Minibinder variants against a DinB family protein

The target is a DinB family protein from an unclassified Lacihabitans.

Target sequence: MNKNDTLIGIEKSFTVLIDGIHRLTEEQFAYISNPEKWSLAQMYEHICESSKKFFLANIKRCLDQRSGQIGGEKTLAGEWVMNNNGFPNKKVKMPEEFGVVIYKGKPKNEYLLEIEEILAAAKDLVELIHQDAGDYKSKHPVFGFLNAQEWFRNLEMHTRHHLIQMAELEALAAHV

Starting binder sequence: ETYEEMAIAAGDEFFNELLSYADEEDKKVIRKYQRIFRHTLPLDFFPPEFRAVLKRLKKRHPKAEMFKRLEDI

Modelled complex:
């Protein structure tokens, strides 16, 4: 892997999110069209929380060789996303019990700082990830054992996939 | 076998293992989130209620392999 293609993808997707913050009003950002869909604020909270506490955390576990193991297999689902470099083109639906709020969301400008921190962390880690031997792995509950590079790819896939959702939520909020 | 079927199977293995360590009160929370995450696959963050259960199970079963890997819960 001669280029930082994954970092470029991460930066591209988070740039779209930053542009959204500048474009959207607070009313559009907080708008919930129906009980089965997030607001944009909830989507941003999910992306920022998962990036910090799940993807970046597991990259660091692999690089620091802690809370994981040498070796281990991906699941069939894990093999699929790595072979396809992404998730299927299928909309993410929340269960009918979404009334139990998983994410509260915050004012839009709070996410600018969080996104800058996520991008800075990704940039700081890219050379360490490139040099990593890839034998130390942390377990993903669905994808199985992933090394630092695979976790980094997973962060890129996850963020890119949510841009489909962002476009839909923005369209639903357009009249607000 | 579709991606969705493969992801559900792997996620169910994860949740069934959690259930094997849990008392009846914690099982209610685990089953709740199993259903939620089954529809939102892949799993990519544990809400506070679910994390509290994971912390309790880890404290009770510190030598179980799945909780050794969850060091920073």
């Amino acid at each position: 892997m001669n280029k930082n293609d994954t970092l470029i993808g991460i930066e591209k997707s988070f740039t779209v999110l930053i542009d959204g913050i500048h474009r959207l009003t607070e009313e559009q950002f907080a708008y919930i069209s129906n009980p089965e869909k997030w607001s944009l604020a909830q989507m941003y909270e999910h992306i920022c929380e998962s990036s910090k506490k799940f993807f970046l955390a597991n990259i660091k576990r692999c690089l620091d060789q802690r809370s994981g193991q040498i070796g281990g297999e991906k699941t069939l689902a894990g093999e699929w996303v790595m072979n396809n470099n992404g998730f299927p083109n299928k909309k993410v639906k929340m269960p009918e019990e979404f009334g139990v709020v998983i994410y509260k969301g915050k004012p839009k400008n709070e996410y600018l700082l969080e996104i800058e921190e996520i991008l800075a962390a990704a940039k700081d880690l890219v050379e360490l990830i490139h040099q990593d031997a890839g034998d130390y792995k942390s377990k993903h509950p669905v994808f199985g054992f992933l090394n630092a590079q695979e976790w980094f790819r997973n962060l890129e896939m996850h963020t890119r996939h949510h841009l489909i959702q962002m476009a839909e939520l923005e369209a639903l909020a357009a009249h607000v | 076998e579709t991606y969705e079927e493969m992801a559900i199977a792997a996620g169910d293995e994860f949740f069934n293992e959690l259930l094997s360590y849990a008392d009846e009160e914690d099982k209610k929370v685990i089953r709740k989130y199993q259903r939620i995450f089954r529809h939102t696959l892949p799993l990519d963050f544990f809400p506070p209620e679910f994390r509290a259960v994971l912390k309790r199970l880890k404290k009770r079963h510190p030598k179980a392999e799945m909780f050794k890997r969850l060091e920073d819960i």

Every complex described here is a computed model, and every binding outcome is a prediction rather than a measurement.

1. Should I prioritize a binder with proline in place of Phe46 and leucine in place of Glu71? Result: No; predicted binding falls sharply. In the parent, here the starting binder, both are loop residues: Phe46 grazes target Pro141, and Glu71 hydrogen-bonds to target Ser67. Leucine cannot make that bond, and proline restricts the backbone, but the variant has no reliable pose to show which matters.

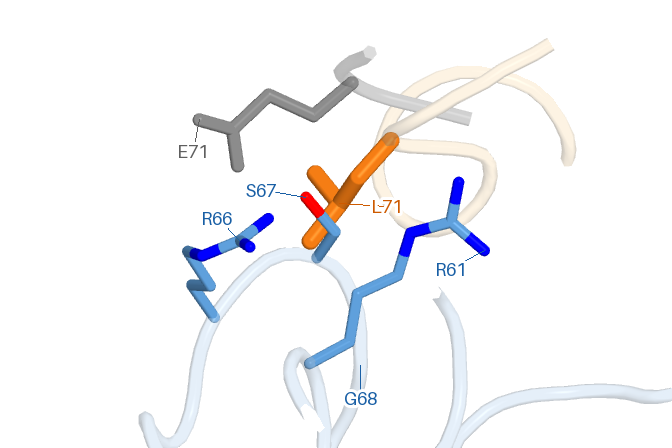
Leucine in place of Glu71, overlaid on the parent's pose near target Arg61, Arg66 and Ser67, with old side chains gray, new ones orange and target residues blue. The close-ups each come from a single predicted structure, whose polar contacts are dashed; some don't hold up in repeat predictions, and the text doesn't count them.

2. How does serine in place of Asp44, with leucine in place of Glu71, alter the interaction? Result: The predicted interaction is greatly diminished. The parent's loop residue Asp44 lies against target Phe54 and Phe55 and hydrogen-bonds to His158, which a shorter serine may not reach. Again no dependable pose emerges. Leu71 is common to both variants so far, making it a suspect, though it is never tested alone.

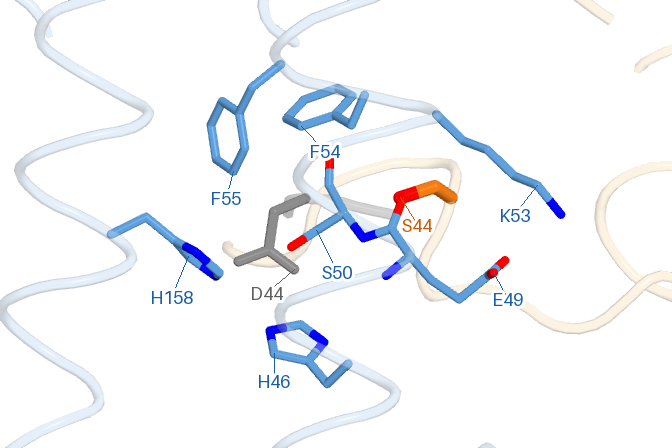
Serine in place of Asp44, overlaid on the parent's pose near target Phe54, Phe55 and His158.

3. Is a variant with histidine in place of both Ala10 and Phe14 expected to keep, gain or lose binding? Result: It is likely to lose a great deal. On the parent's first helix, Ala10 sits against target Thr75 and Val142, and Phe14 against Pro141. Polar rings plausibly suit this largely nonpolar patch poorly, although the variant cannot be placed with confidence.

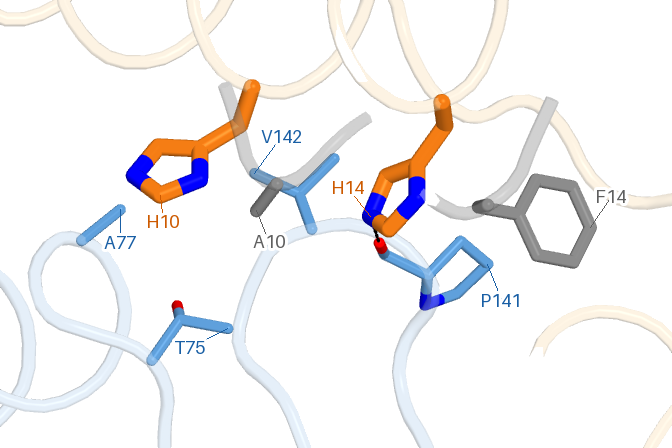
Histidines in place of Ala10 and Phe14, with target Thr75, Pro141 and Val142.

4. Is leucine in place of Ala7, with arginine in place of Phe14, worth prioritizing? Result: No; predicted binding drops steeply. Ala7, also on the first helix, only brushes target Ala77 and Val142. Leucine may crowd that space, while arginine puts a charge where a ring covered target Pro141. With no trustworthy pose, both explanations remain inferences.

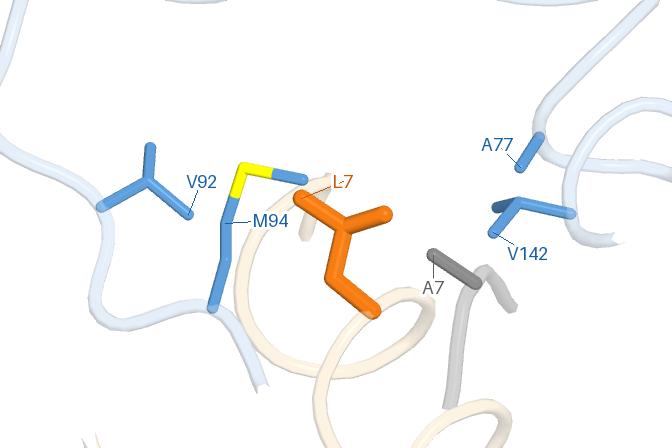
Leucine in place of Ala7, with target Ala77, Val92, Met94 and Val142.

5. What do glutamate in place of Pro42 and isoleucine in place of Lys68 do to the interaction? Result: The predicted interaction is greatly enhanced. In the loop after the second helix, Pro42 rests on target Phe87, Val142 and Phe143; Glu42 instead hydrogen-bonds to target His46, His158 and His162. A carboxylate suits these clustered histidines and probably drives the gain, since position 68, on the fourth helix, barely meets target Ser67 before or after. The binder's second helix also gains packing on target Met94 and Phe98. This variant becomes the parent.

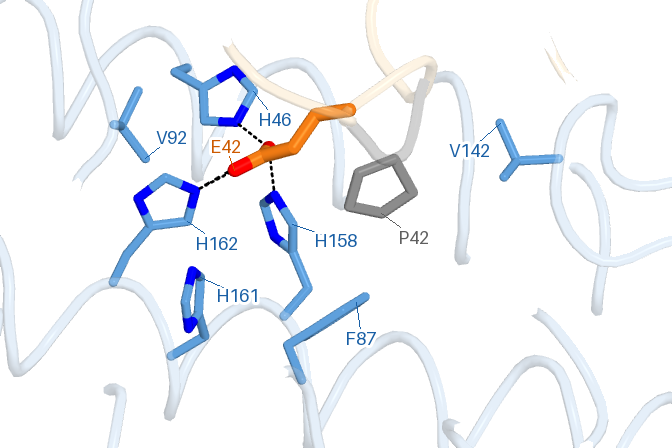
Glutamate in place of Pro42, with target His46, His158, His161 and His162.

6. With valine in place of Ala10 and tyrosine in place of Phe45, is binding expected to hold, rise or fall? Result: It is likely to fall. Val10 still meets target Thr75 and Val142, and Tyr45 in the loop keeps phenylalanine's contacts with target Glu49 and Tyr103. The contacts do not explain the loss, though branched valine is generally less comfortable in a helix than alanine.

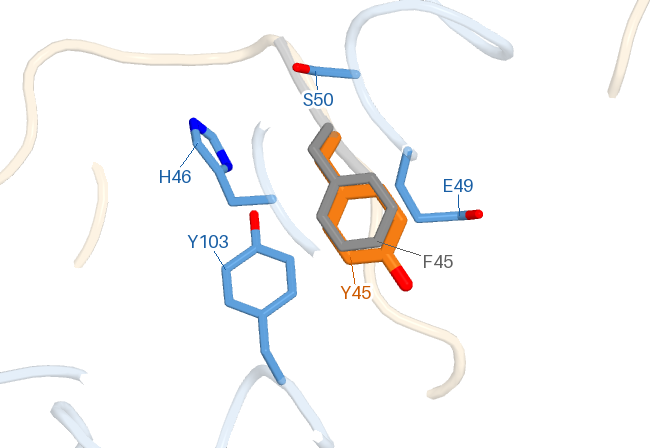
Tyrosine in place of Phe45, with target Glu49 and Tyr103.

7. Should lysine in place of Arg35, with leucine in place of Ile73, be a priority? Result: There is no particular reason; predicted binding is about the same. On the second helix, lysine preserves arginine's salt bridge to target Glu97 and its packing on Phe98, so either long, positive side chain seems to serve. The binder's last residue only skims target Arg61 in both forms. The parent stays.

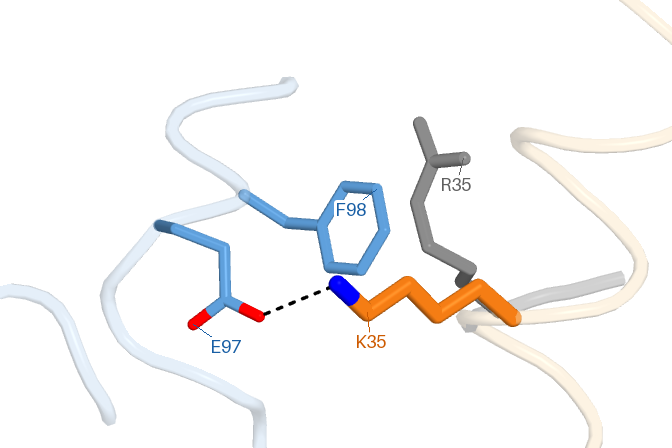
Lysine in place of Arg35, with target Glu97 and Phe98.

8. How is the interaction affected by leucine in place of Tyr3 and tyrosine in place of Lys32? Result: The modelled interaction is diminished. Tyr3, on the first helix, nestles among target Ala77, Trp80, Val81, Pro88 and Phe143; the smaller leucine loses Phe143. On the second helix, Tyr32 lies against target Glu97 rather than Phe98, and binder Arg35 and Ile36 lose their packing on target Phe98 and Met94. Either mutation could be loosening the nonpolar fit.

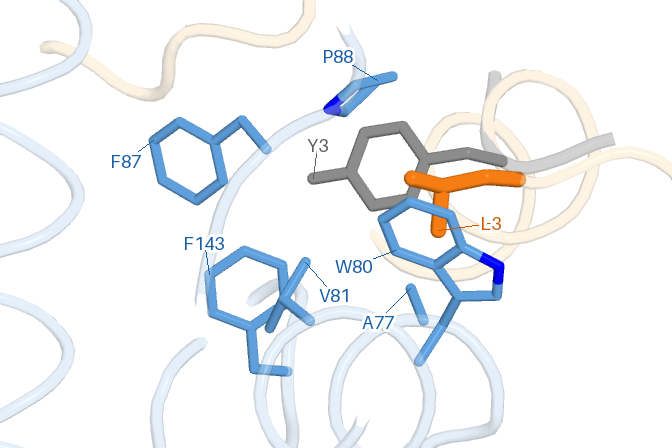
Leucine in place of Tyr3, with target Trp80, Val81, Pro88 and Phe143.

9. Would phenylalanine in place of Tyr3, with proline in place of Leu41, be expected to keep, gain or lose binding? Result: It is likely to lose binding. Phe3 retains tyrosine's contacts and adds target Phe87, while loop position 41 has no stable contact either way. However, binder Glu42 loses its hydrogen bond to target His46, and second-helix packing on target Met94 and Phe98 slips. Proline may distort the loop, but its effect is not isolated.

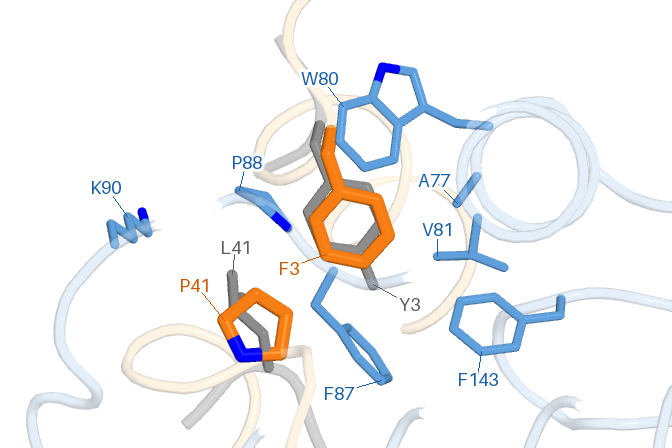
Phenylalanine in place of Tyr3 and proline in place of Leu41, with target Trp80, Phe87, Lys90 and Phe143.

10. Should I prioritize glutamine in place of both Glu1 and Asp44? Result: Yes; predicted binding rises. Position 1 hardly touches target Leu76 in either form. Asp44 contacts target Ser50, Phe54, Phe55 and His158, whereas Gln44 lies against target Trp38 and hydrogen-bonds to His46 and Tyr103. Binder Phe45 shifts onto target Phe54. A longer, neutral side chain may fit better near the acidic Glu42, though both mutations remove a negative charge. This variant is the new parent.

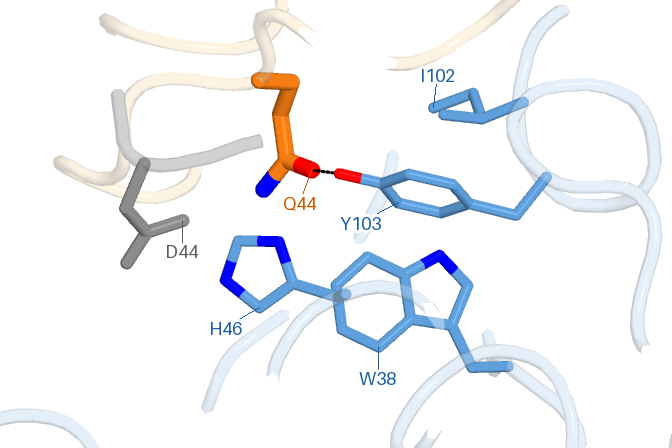
Glutamine in place of Asp44, with the old binder overlaid on the new pose, near target Trp38, His46 and Tyr103.

11. How do aspartate in place of Glu42 and methionine in place of Arg69 change the interaction? Result: They leave the predicted interaction essentially unaltered. Asp42 keeps the hydrogen bonds to target His46, His158 and His162, suggesting that the carboxylate matters more than its reach. On the fourth helix, Met69 packs against target Lys139 and makes a backbone hydrogen bond to Arg61, both of which arginine only grazes. The parent is retained.

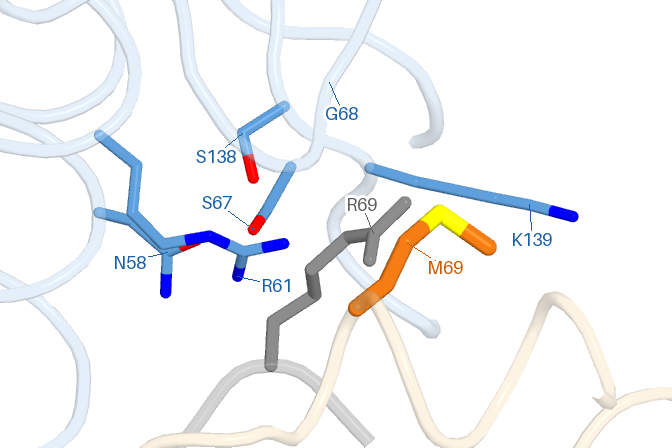
Methionine in place of Arg69, with target Arg61, Ser67 and Lys139.

12. Is binding expected to be kept, gained or lost with leucine in place of Gly11 and glutamate in place of Leu41? Result: A large loss is likely. Leu11 presses on target Val142, which glycine on the first helix scarcely touches, and Glu41 gives up leucine's faint contact with target Lys90. Binder Lys32, Arg35 and Ile36 lose their packing on target Phe98 and Met94. Bulk at position 11 may push the binder out of position, though Glu41 could also contribute.

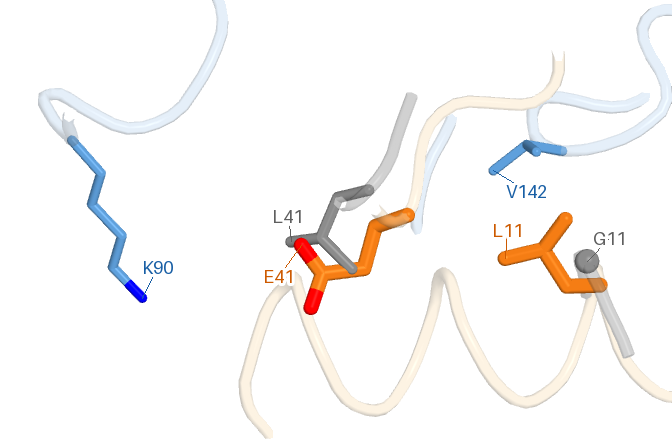
Glutamate in place of Leu41 and leucine in place of Gly11, with target Lys90 and Val142.

13. Does tyrosine in place of Phe14, with glutamate in place of Tyr33, deserve priority? Result: No; predicted binding falls. Tyr14 still covers target Pro141, while Glu33 on the second helix loses a marginal contact with target Ile102. Binder Arg35 leaves target Phe98, and binder Gln44 leaves target Trp38 and His46. These losses lie away from the mutations, so the cause is unclear.

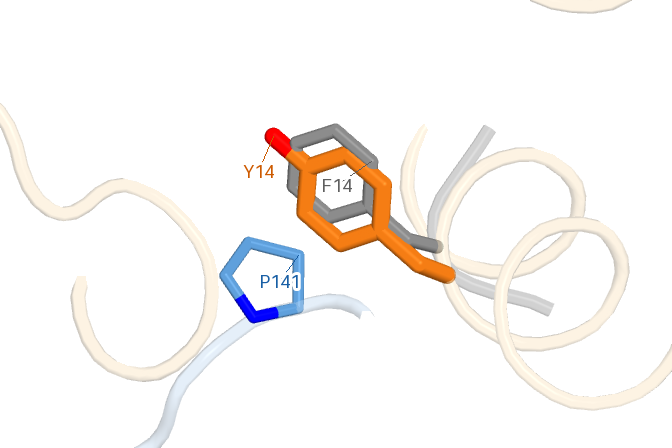
Tyrosine in place of Phe14, with target Pro141.

14. What happens to the interaction with glutamine in place of Tyr3 and tyrosine in place of Phe46? Result: The computed interaction is diminished. Gln3 keeps target Trp80 and Pro88 but loses Ala77, Val81 and Phe143. Tyr46 retains packing on target Glu49, Lys53 and Phe54, loses Ser50, and adds a hydrogen bond to the Lys53 backbone. A polar side chain underfilling the nonpolar pocket at position 3 seems the likelier cost.

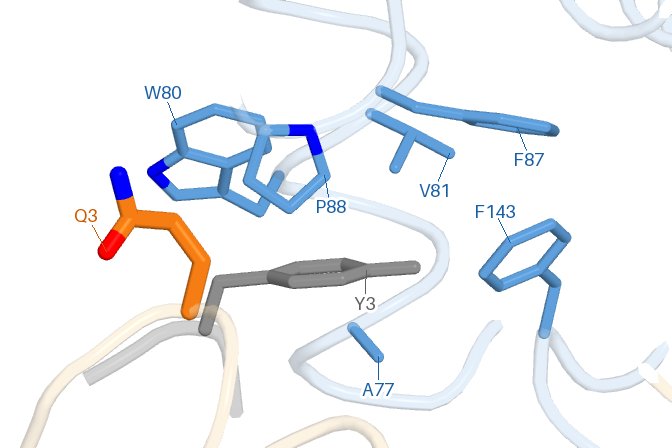
Glutamine in place of Tyr3, with target Ala77, Trp80, Val81, Pro88 and Phe143.

15. Is a variant with aspartate in place of Pro47 and valine in place of Ile73 expected to keep, gain or lose binding? Result: It is likely to gain. Pro47 in the loop rests on target Ile102 and Tyr103; Asp47 barely reaches Tyr103, which binder Pro48 now covers. Val73 brushes target Lys53 and Phe54, where isoleucine has no lasting contact. Binder Thr40 moves from target Val92 to Met94, and Gln44 loses its hydrogen bonds. The contacts offer no clear reason for the gain. This variant becomes the parent.

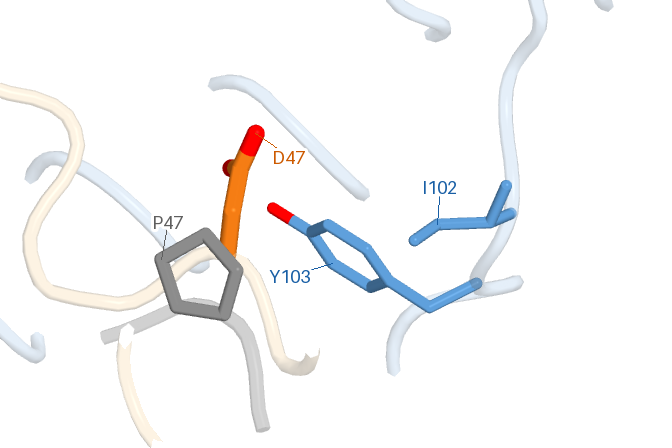
Aspartate in place of Pro47, with target Ile102 and Tyr103.

16. Should I prioritize leucine in place of Ala10 with tyrosine in place of Glu71? Result: No; predicted binding falls sharply. Leu10 keeps alanine's contacts with target Thr75 and Val142, but binder Leu43 loses Val142. Glu71 forms salt bridges with target Arg61 and Arg66 in this parent; Tyr71 abandons them for target Lys139, His140 and Pro141. Lost charge pairing and crowding at position 10 are both plausible causes.

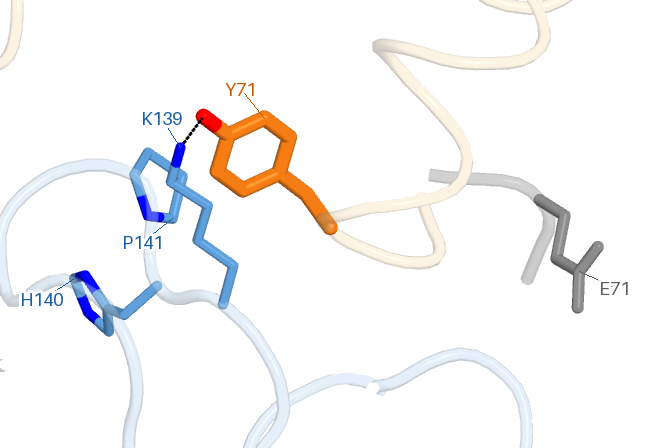
Tyrosine in place of Glu71, with the old binder overlaid on the new pose, near target Lys139, His140 and Pro141.

The best design overall is variant 15, which carries Gln1, Glu42, Gln44, Asp47, Ile68 and Val73. It has a confidently modelled interface and is predicted to bind far better than the starting binder.

Final binder sequence: QTYEEMAIAAGDEFFNELLSYADEEDKKVIRKYQRIFRHTLELQFFDPEFRAVLKRLKKRHPKAEMFIRLEDV

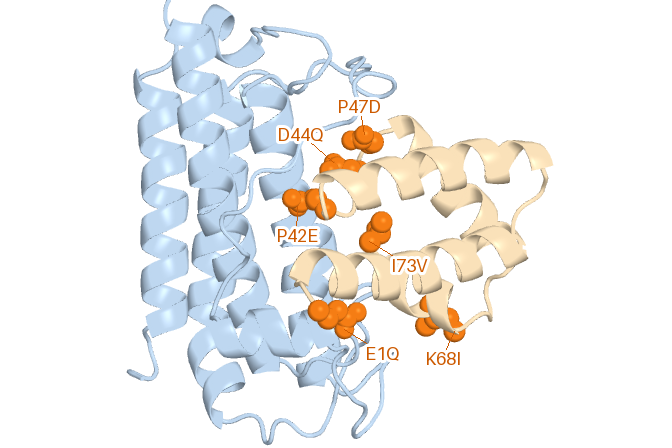
The final complex, with the target pale blue, the binder pale orange and side chains that differ from the start as orange spheres.

The predictions favor a carboxylate at binder position 42, glutamate or aspartate, facing target His46, His158 and His162. Beside it they favor neutral Gln44 against target Trp38, with Leu43, Phe45 and Phe46 supplying packing. On the first helix, they favor Tyr3 filling the pocket around target Trp80 and Phe143, small residues at positions 7, 10 and 11, and Phe14 over target Pro141. On the second, they favor packing on target Met94 and Phe98, with arginine or lysine at position 35 for target Glu97. Near the binder's end, they favor acidic Glu71 and Asp72 facing the target's arginines.

The predictions argue against bulk near target Val142, smaller side chains at position 3, polar ones at position 14, replacing Leu41 with proline or glutamate, and removing the charge at position 71. Because every variant pairs two mutations, these preferences are inferred from recurring patterns and contacts rather than established one residue at a time.